Reshaping a minibinder against a Sphingomonadales response regulator

The starting design is an 80-residue helical minibinder that rests its first, third and fourth helices against a response regulator from Sphingomonadales.

Target sequence: MGRIIYAEDDEIVAQVVIDALMKAGHAVGWLPDGEEALRAMQFRAPDLAILDQMMPSMNGGLVMREMRVTPSLVSVPILMLTAIDAQESEKIAFFEGADDYMTKPFDADELVFRAEELMMQKMRRAHPQTLNR

Starting design: SVTASEKAGFKSARQQFAAIMKEYKETGDMDAFKEKGRAIVDGLPPDIQETVRIGLSHLELDMHSVKNEEQLDVLIASYQ

Co-folded model of the target and the binder:
Amino acid sequence: MGRIIYAEDDEIVAQVVIDALMKAGHAVGWLPDGEEALRAMQFRAPDLAILDQMMPSMNGGLVMREMRVTPSLVSVPILMLTAIDAQESEKIAFFEGADDYMTKPFDADELVFRAEELMMQKMRRAHPQTLNR
Amino acid sequence: SVTASEKAGFKSARQQFAAIMKEYKETGDMDAFKEKGRAIVDGLPPDIQETVRIGLSHLELDMHSVKNEEQLDVLIASYQ
């Protein structure tokens, strides 16, 4: 059970991802642009951010870099989604602080799996005695 | 896809950048930071050098954007 902020400007793609994450038992806050997503996270830090790299106004890369200079958000794991299978973009995102990434089109079940792995990894670092469910 | 070897290299580079950012915090010497940053990149495995070089240029811009020592400390921590 996790609280997830999901930034995605394509409503059709967003609904598929929201449905998959909610079916897995997570609470999802979907926002259609990076600036709104960043504001929502600043108000209440999530357990995971899922960011589309390409969004109008504020792209996912810029959101990620702002999170990494924001004390309440610096430790929030980030799953980056990209529409381009460009090896360079993937590596740059990883270097600049993305914890994982996926390219579009993606399998929703794989996305849920990676999201849960990222949230579990953070929970282990914060609470080493946390029991498995 | 990013390999386990590349991930390890990125982590090492980030930690080295954090160290020279701490030196910059104490000295204010941006020229020394840039020189050491280039040396770090040149010592990395060839397959990640270009990526990390781009990341260094972005970091230099971010360092110019911080408004105070607290923001610099948060930026340094994000590389650790």
């Amino acid at each position: 059970m996790g609280r997830i902020i999901y930034a995605e400007d394509d409503e059709i793609v967003a609904q598929v991802v929201i449905d998959a994450l909610m079916k897995a038992g997570h609470a999802v806050g979907w926002l259609p642009d990076g600036e709104e997503a960043l504001r929502a996270m600043q108000f209440r830090a999530p357990d995971l951010a899922i960011l589309d790299q390409m969004m109008p106004s504020m792209n996912g890369g810029l959101v990620m870099r702002e999170m990494r200079v924001t004390p309440s958000l610096v430790s929030v794991p980030i799953l980056m989604l990209t529409a381009i299978d460009a090896q360079e973009s993937e590596k740059i995102a990883f270097f600049e602080g993305a914890d994982d990434y996926m390219t579009k089109p993606f399998d929703a079940d794989e996305l849920v799996f990676r999201a849960e792995e990222l949230m579990m990894q953070k929970m282990r670092r914060a609470h080493p005695q946390t029991l498995n469910r | 896809s990013v390999t386990a070897s590349e991930k390890a290299g990125f982590k090492s580079a980030r930690q080295q950048f954090a160290a020279i950012m701490k030196e910059y915090k104490e000295t204010g010497d941006m020229d020394a930071f840039k020189e050491k940053g280039r040396a770090i990149v040149d010592g990395l495995p060839p397959d990640i050098q270009e990526t990390v070089r781009i990341g260094l240029s972005h970091l230099e811009l971010d360092m110019h954007s911080v408004k105070n020592e607290e923001q610099l400390d948060v930026l340094i921590a994000s590389y650790q």

The binder's N-terminus and helix 1 cover target Glu90, Lys91, Phe94 and Phe95. Helix 3 runs past target Ile92 and Glu96 toward Arg65, and helix 4 meets the target stretch from Arg68 to Pro71. All structures and binding effects described here are computed predictions, not laboratory measurements. Each design is made from the current lead, initially the starting design, and compared with it.

1. True or false: V2D+V52Y strengthens predicted binding? Binder Val2 nestles against target Glu90, Lys91, Phe94 and Tyr101, while binder Val52 touches target Phe95. Prediction: False; binding weakens. No reliable bound arrangement emerges. Aspartate may be repelled by target Glu90, or a rigid tyrosine ring may crowd Phe95, but the two effects cannot be separated.

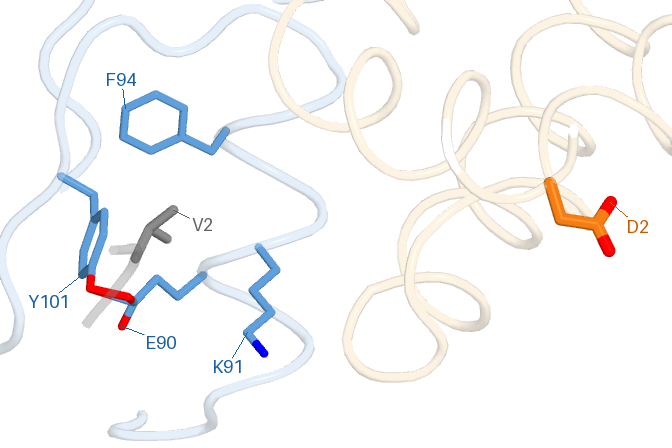
V2D overlaid on the earlier pose near target Glu90, Lys91, Phe94 and Tyr101, with the old side chain gray, the new one orange and target residues blue. These views use one predicted model apiece and draw its polar contacts as dashes; the text goes by what most predictions agree on, which may be fewer bonds.

2. Imagine a binder that differs from the current lead only by V74Q. Binder Val74, in helix 4, lies against target Val69, Thr70 and Pro71. How would affinity compare? Prediction: Roughly unchanged, so the lead stays. Glutamine retains only the Val69 contact, and the binder shifts. Its Ile54 reaches target Ile84, its His58 reaches target Gln53, and its Leu75 trades target Val69 for Arg65. These gains may offset the losses.

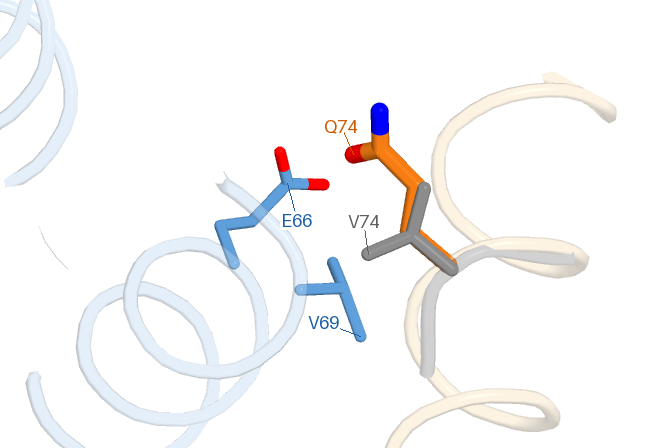
V74Q near target Glu66 and Val69, with the old binder overlaid on the new pose.

3. E6L+D62G: keep or toss? Binder Glu6, in helix 1, forms a salt bridge with target Lys91, and binder Asp62, in helix 3, forms one with target Arg65. Prediction: Toss; binding worsens. The binder's placement becomes uncertain. Leucine cannot pair with lysine's charge, and flexible glycine may loosen helix 3, so either could be responsible.

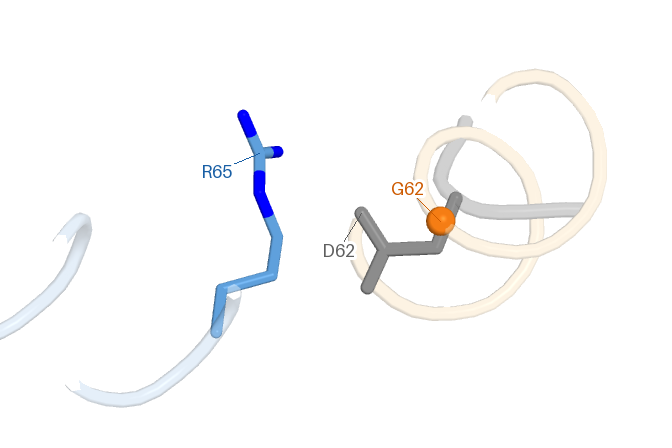
D62G beside target Arg65.

4. True or false: E6W+F10M+L75F improves predicted binding? Binder Glu6 pairs with target Lys91, binder Phe10 presses on target Lys91, Phe94 and Phe95, and binder Leu75 touches target Val69. Prediction: False; binding gets weaker. There is no dependable complex to inspect. The missing charge and two bulky new rings are plausible causes, while methionine's share is unknown.

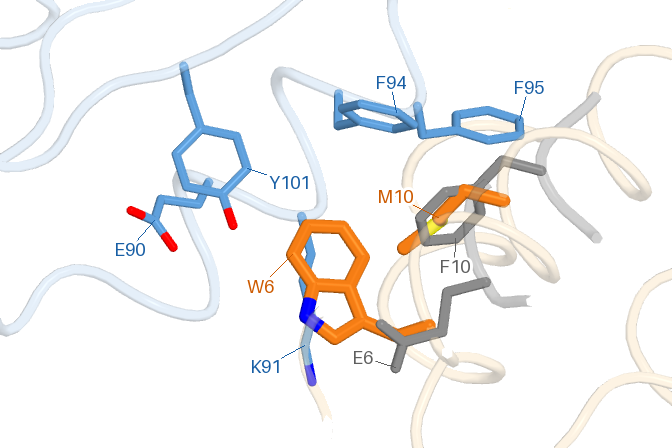
F10M and E6W with target Glu90, Lys91, Phe94, Phe95 and Tyr101.

5. Suppose the only replacement is S1H, at the binder's tip, where Ser1 makes a backbone hydrogen bond to target Glu90. How would affinity compare? Prediction: About the same, and the replacement is not carried forward. Histidine makes the same bond, probably because a backbone interaction depends little on the side chain.

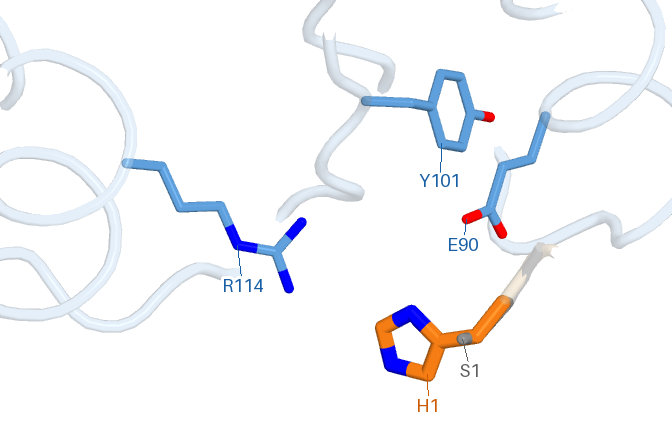
S1H near target Glu90, Tyr101 and Arg114.

6. E6A+F10H+H58F: keep or toss? Binder Glu6 and Phe10 both meet target Lys91, with Phe10 also covering target Phe94 and Phe95. Binder His58, in helix 3, lies against target Arg65 and hydrogen-bonds to Glu96. Prediction: Toss; binding declines. The design finds no convincing position. Phenylalanine cannot supply histidine's hydrogen bond, alanine cannot form a salt bridge, and a polar His10 may suit the aromatic patch poorly. Any of these could contribute.

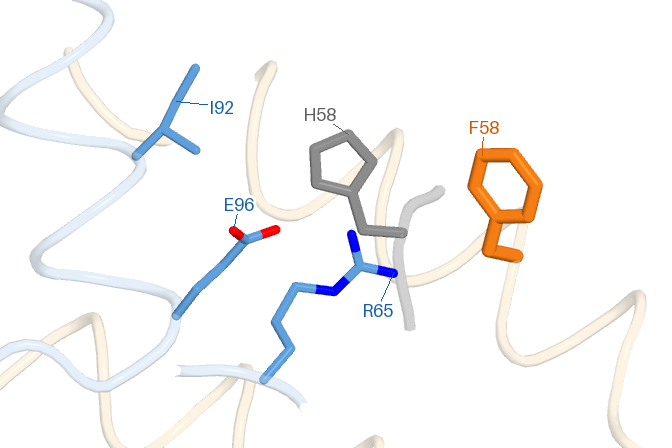
H58F overlaid on the earlier pose, with target Arg65, Ile92 and Glu96.

7. True or false: E6Y+T51F+H58E tightens the predicted interaction? Binder Glu6 pairs with target Lys91, binder Thr51 rests on target Lys91 and Ile92, and binder His58 meets target Arg65 and Glu96. Prediction: False; binding is weaker. How the partners fit is left unresolved. A glutamate at 58 might repel target Glu96, a ring might not fit at 51, and position 6 again loses its charge.

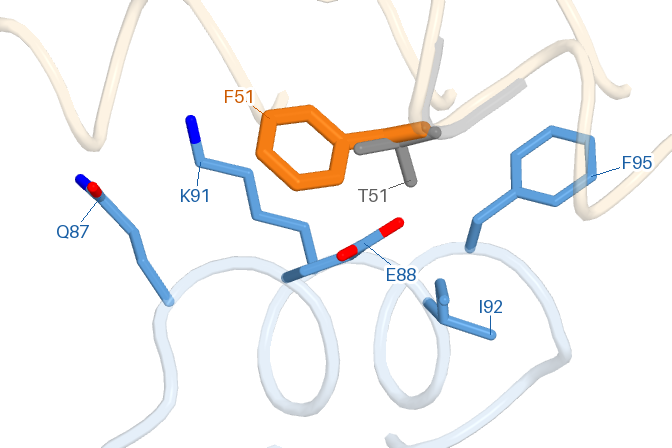
T51F overlaid on the earlier pose, with target Gln87, Glu88, Lys91, Ile92 and Phe95.

8. Picture the current lead with S78R alone. Binder Ser78, in helix 4, sits against target Arg68. How would affinity compare? Prediction: Lower than the lead's. The binder no longer docks reliably. A long, positive side chain in place of a small, neutral one probably crowds or repels the target's arginine.

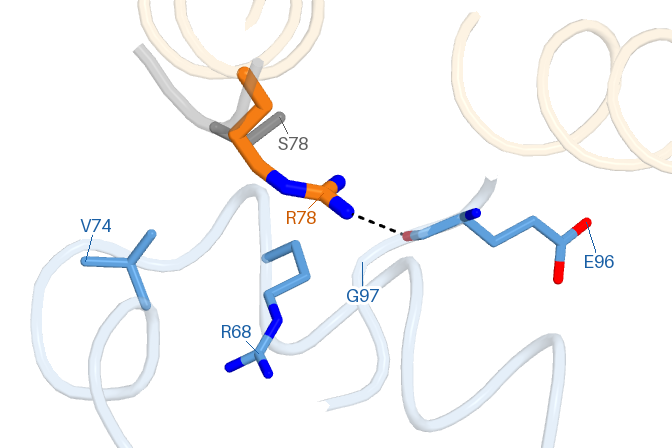
S78R with target Arg68, Val74, Glu96 and Gly97.

9. F10I: keep or toss? Binder Phe10 projects from helix 1 onto target Lys91, Phe94 and Phe95. Prediction: Keep; binding improves, and this design becomes the current lead. Isoleucine touches the same residues. Binder Asp47 gains a backbone hydrogen bond to target Lys91, while binder Val2 loses touch with target Phe94. A smaller side chain that is still hydrophobic may let the surfaces settle together more comfortably.

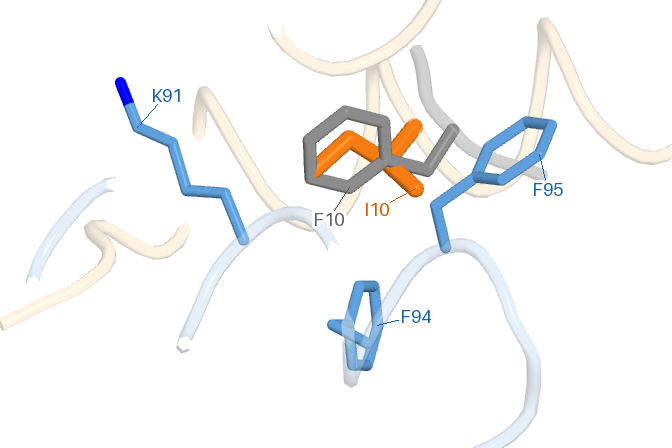
F10I against target Lys91, Phe94 and Phe95.

10. True or false: E50S+D62Y strengthens predicted binding? In helix 3, binder Glu50 only grazes target Glu88, while binder Asp62 now forms salt bridges with target Arg65 and Arg68. Prediction: False; binding weakens. No trustworthy pose results. Tyrosine may be too bulky beside the arginines, or serine may destabilize the helix.

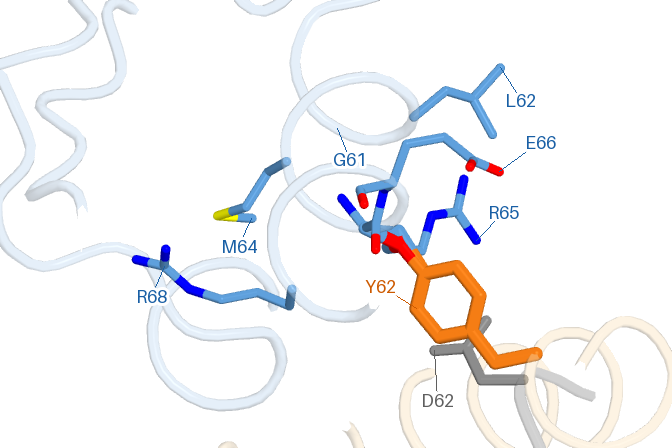
D62Y among target Gly61, Leu62, Met64, Arg65, Glu66 and Arg68.

11. Imagine the current lead with I10E+V52E+V66Y. Binder Ile10 covers target Lys91, Phe94 and Phe95, binder Val52 also meets Phe95, and binder Val66, in a loop, has no lasting partner. How would affinity compare? Prediction: Far lower. The binder has no well-defined seat on the target. Burying two carboxylates against an aromatic patch is likely costly, because they must shed water, although the loop replacement could contribute too.

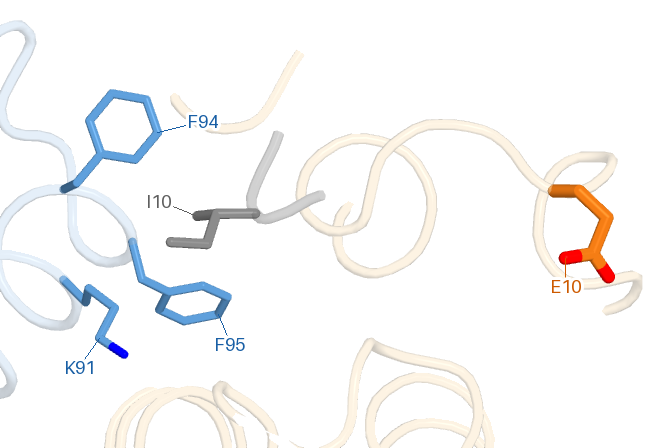
I10E overlaid on the earlier pose, with target Lys91, Phe94 and Phe95.

12. D62T+V74A: keep or toss? Binder Asp62 pairs with target Arg65 and Arg68, and binder Val74 touches Val69, Pro71 and Val74 of the target. Prediction: Keep; binding improves greatly, making this the current lead. Thr62 gives up the salt bridges and merely brushes target Arg65 and Val69, while Ala74 keeps valine's partners. Binder His58 gains a hydrogen bond to target Arg65, and the backbones of binder Leu75 and target Arg68 bond to each other, though binder Val2 loses its backbone bond to target Tyr101. Alanine may let helix 4 draw closer, and threonine may free Arg65 for a new partner, but neither can be credited alone.

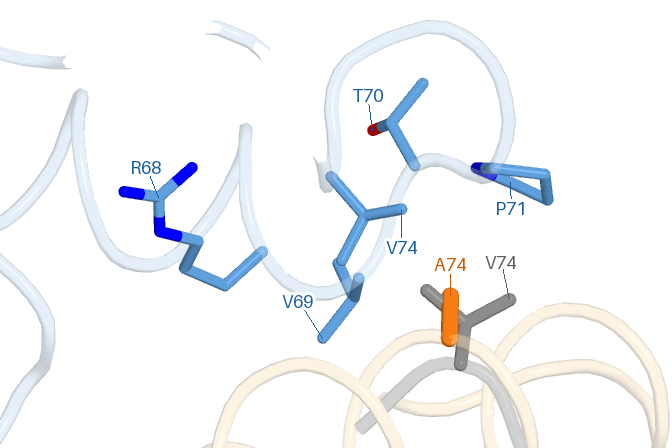
V74A with target Arg68, Val69, Thr70, Pro71 and Val74.

13. True or false: R14N+G55M+E70Y improves predicted binding? Binder Arg14 lies on target Phe95 and hydrogen-bonds to its backbone. Binder Gly55 skims target Phe95 and Glu96, and binder Glu70 touches target Pro71. Prediction: False; binding is much weaker. The complex cannot be placed with confidence. Asparagine is probably too short to reproduce arginine's bond, and methionine may need room that only glycine leaves. Tyrosine's effect is unclear.

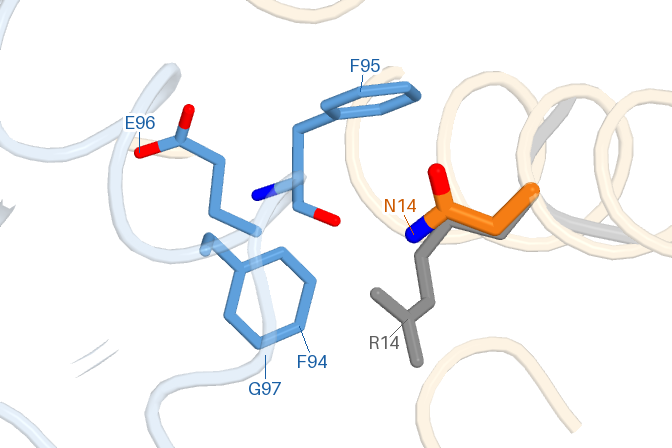
R14N overlaid on the earlier pose, with target Phe94, Phe95, Glu96 and Gly97.

14. Consider a version differing only by E50L+A74P. Binder Glu50 lightly touches target Glu88, and binder Ala74 fits against target Val69, Pro71 and Val74. How would affinity compare? Prediction: Much lower. Leu50 rests on target Glu88, but Pro74 retains only target Val74, and binder Glu70 parts from target Pro71. Proline lacks the backbone hydrogen that a helix needs and may distort helix 4. Placing leucine against a charge may add to the cost.

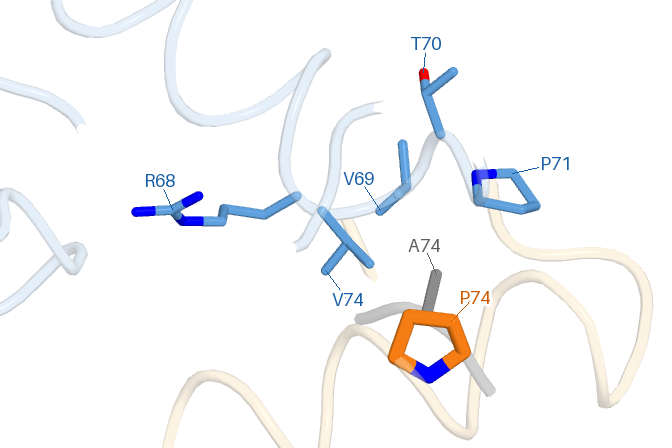
A74P with target Arg68, Val69, Thr70, Pro71 and Val74.

15. T51I: keep or toss? Binder Thr51, in helix 3, leans on target Lys91 and Ile92. Prediction: Toss; binding worsens sharply. Isoleucine keeps those partners and adds target Glu88, so the contacts alone do not explain the drop. Possibly a larger, nonpolar group shields Glu88 from water while offering no hydroxyl in return.

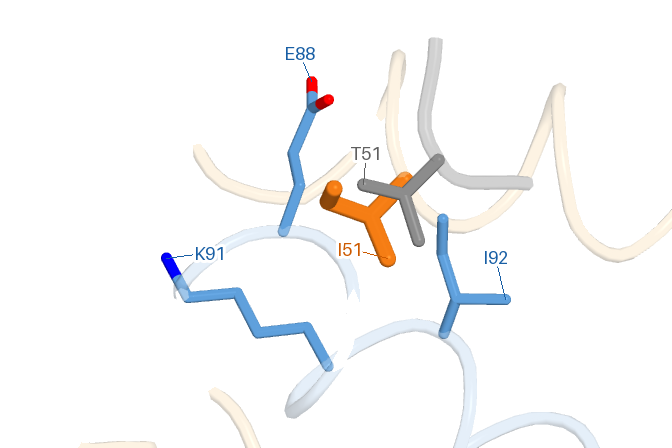
T51I beside target Glu88, Lys91 and Ile92.

16. True or false: L56D+Y79D strengthens predicted binding? Binder Leu56 just reaches target Phe95, and binder Tyr79 rests against it from helix 4. Prediction: False; binding is far weaker. No credible bound structure appears. Two aspartates probably spoil the nonpolar surroundings of Phe95 and may also disturb the binder's own fold.

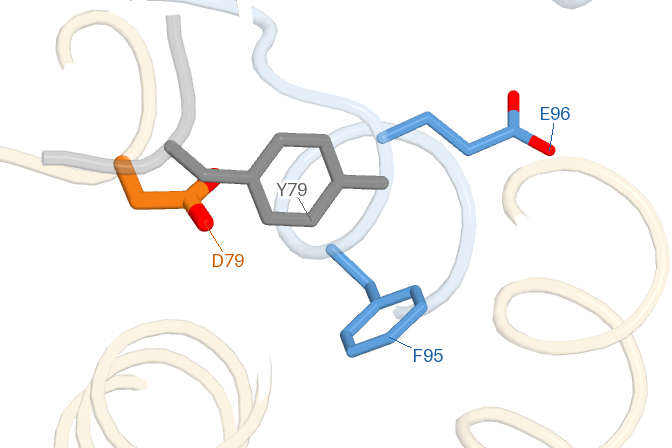
Y79D near target Phe95 and Glu96.

17. Imagine the current lead with K7L+V52M+H64E. Binder Lys7 touches target Phe94, binder Val52 touches target Phe95, and binder His64 makes no consistent target contact. How would affinity compare? Prediction: Higher, and this design takes the lead. Leu7 and Met52 keep the same aromatic partners, Glu64 still has no regular partner, and binder His58 loses its hydrogen bond to target Arg65. Nonpolar leucine and flexible methionine may fit the rings better, but the contacts do not show which replacement helps.

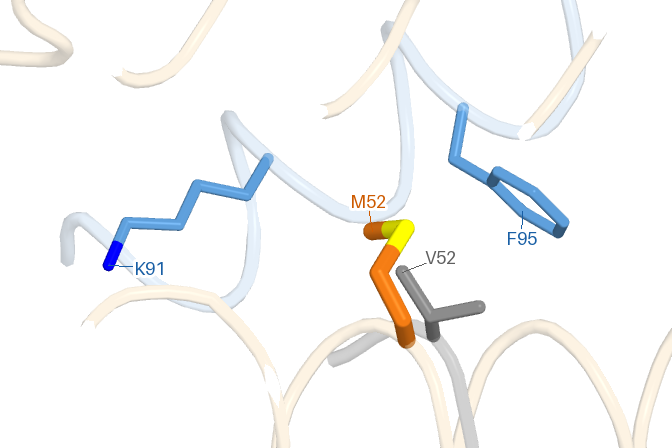
V52M with target Lys91 and Phe95.

The best design overall is design 17, which carries K7L+F10I+V52M+D62T+H64E+V74A and is predicted to bind far better than the start.

Final design: SVTASELAGIKSARQQFAAIMKEYKETGDMDAFKEKGRAIVDGLPPDIQETMRIGLSHLELTMESVKNEEQLDALIASYQ

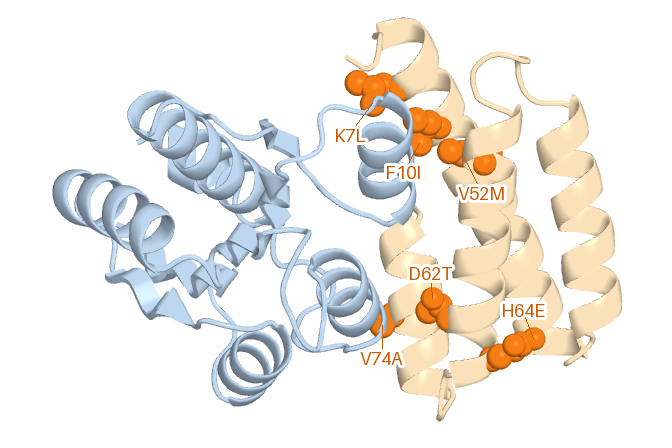
The whole final complex, with the target pale blue, the binder pale orange and side chains that differ from the start as orange spheres.

The predictions favor a largely nonpolar cover for target Phe94 and Phe95. Binder Leu7 meets the first ring, while binder Ile10, Phe17, Met52 and Tyr79 surround the second and binder Arg14 reaches its backbone. Isoleucine is preferred to phenylalanine at position 10, the only gain traced to a single replacement. Designs that put acids at binder positions 10 and 52, or 56 and 79, fare especially badly.

Around that patch, the predictions favor polar partners: binder Glu6 for target Lys91, binder His58 for target Glu96, and binder Thr51, which hydrogen-bonds to target Glu88 in the final design. The case for Thr51 is the most direct, since the other two are replaced only in combinations.

Along target Arg65 to Val74, the predictions favor small side chains, namely binder Thr62, Ala74 and Ser78, with binder Leu75 lying on target Val69 and bonding to the backbone of Arg68. The salt bridges from binder position 62 appear dispensable. The modelled outcomes argue against arginine at 78, larger nonpolar groups at 51 and, less directly, proline within helix 4.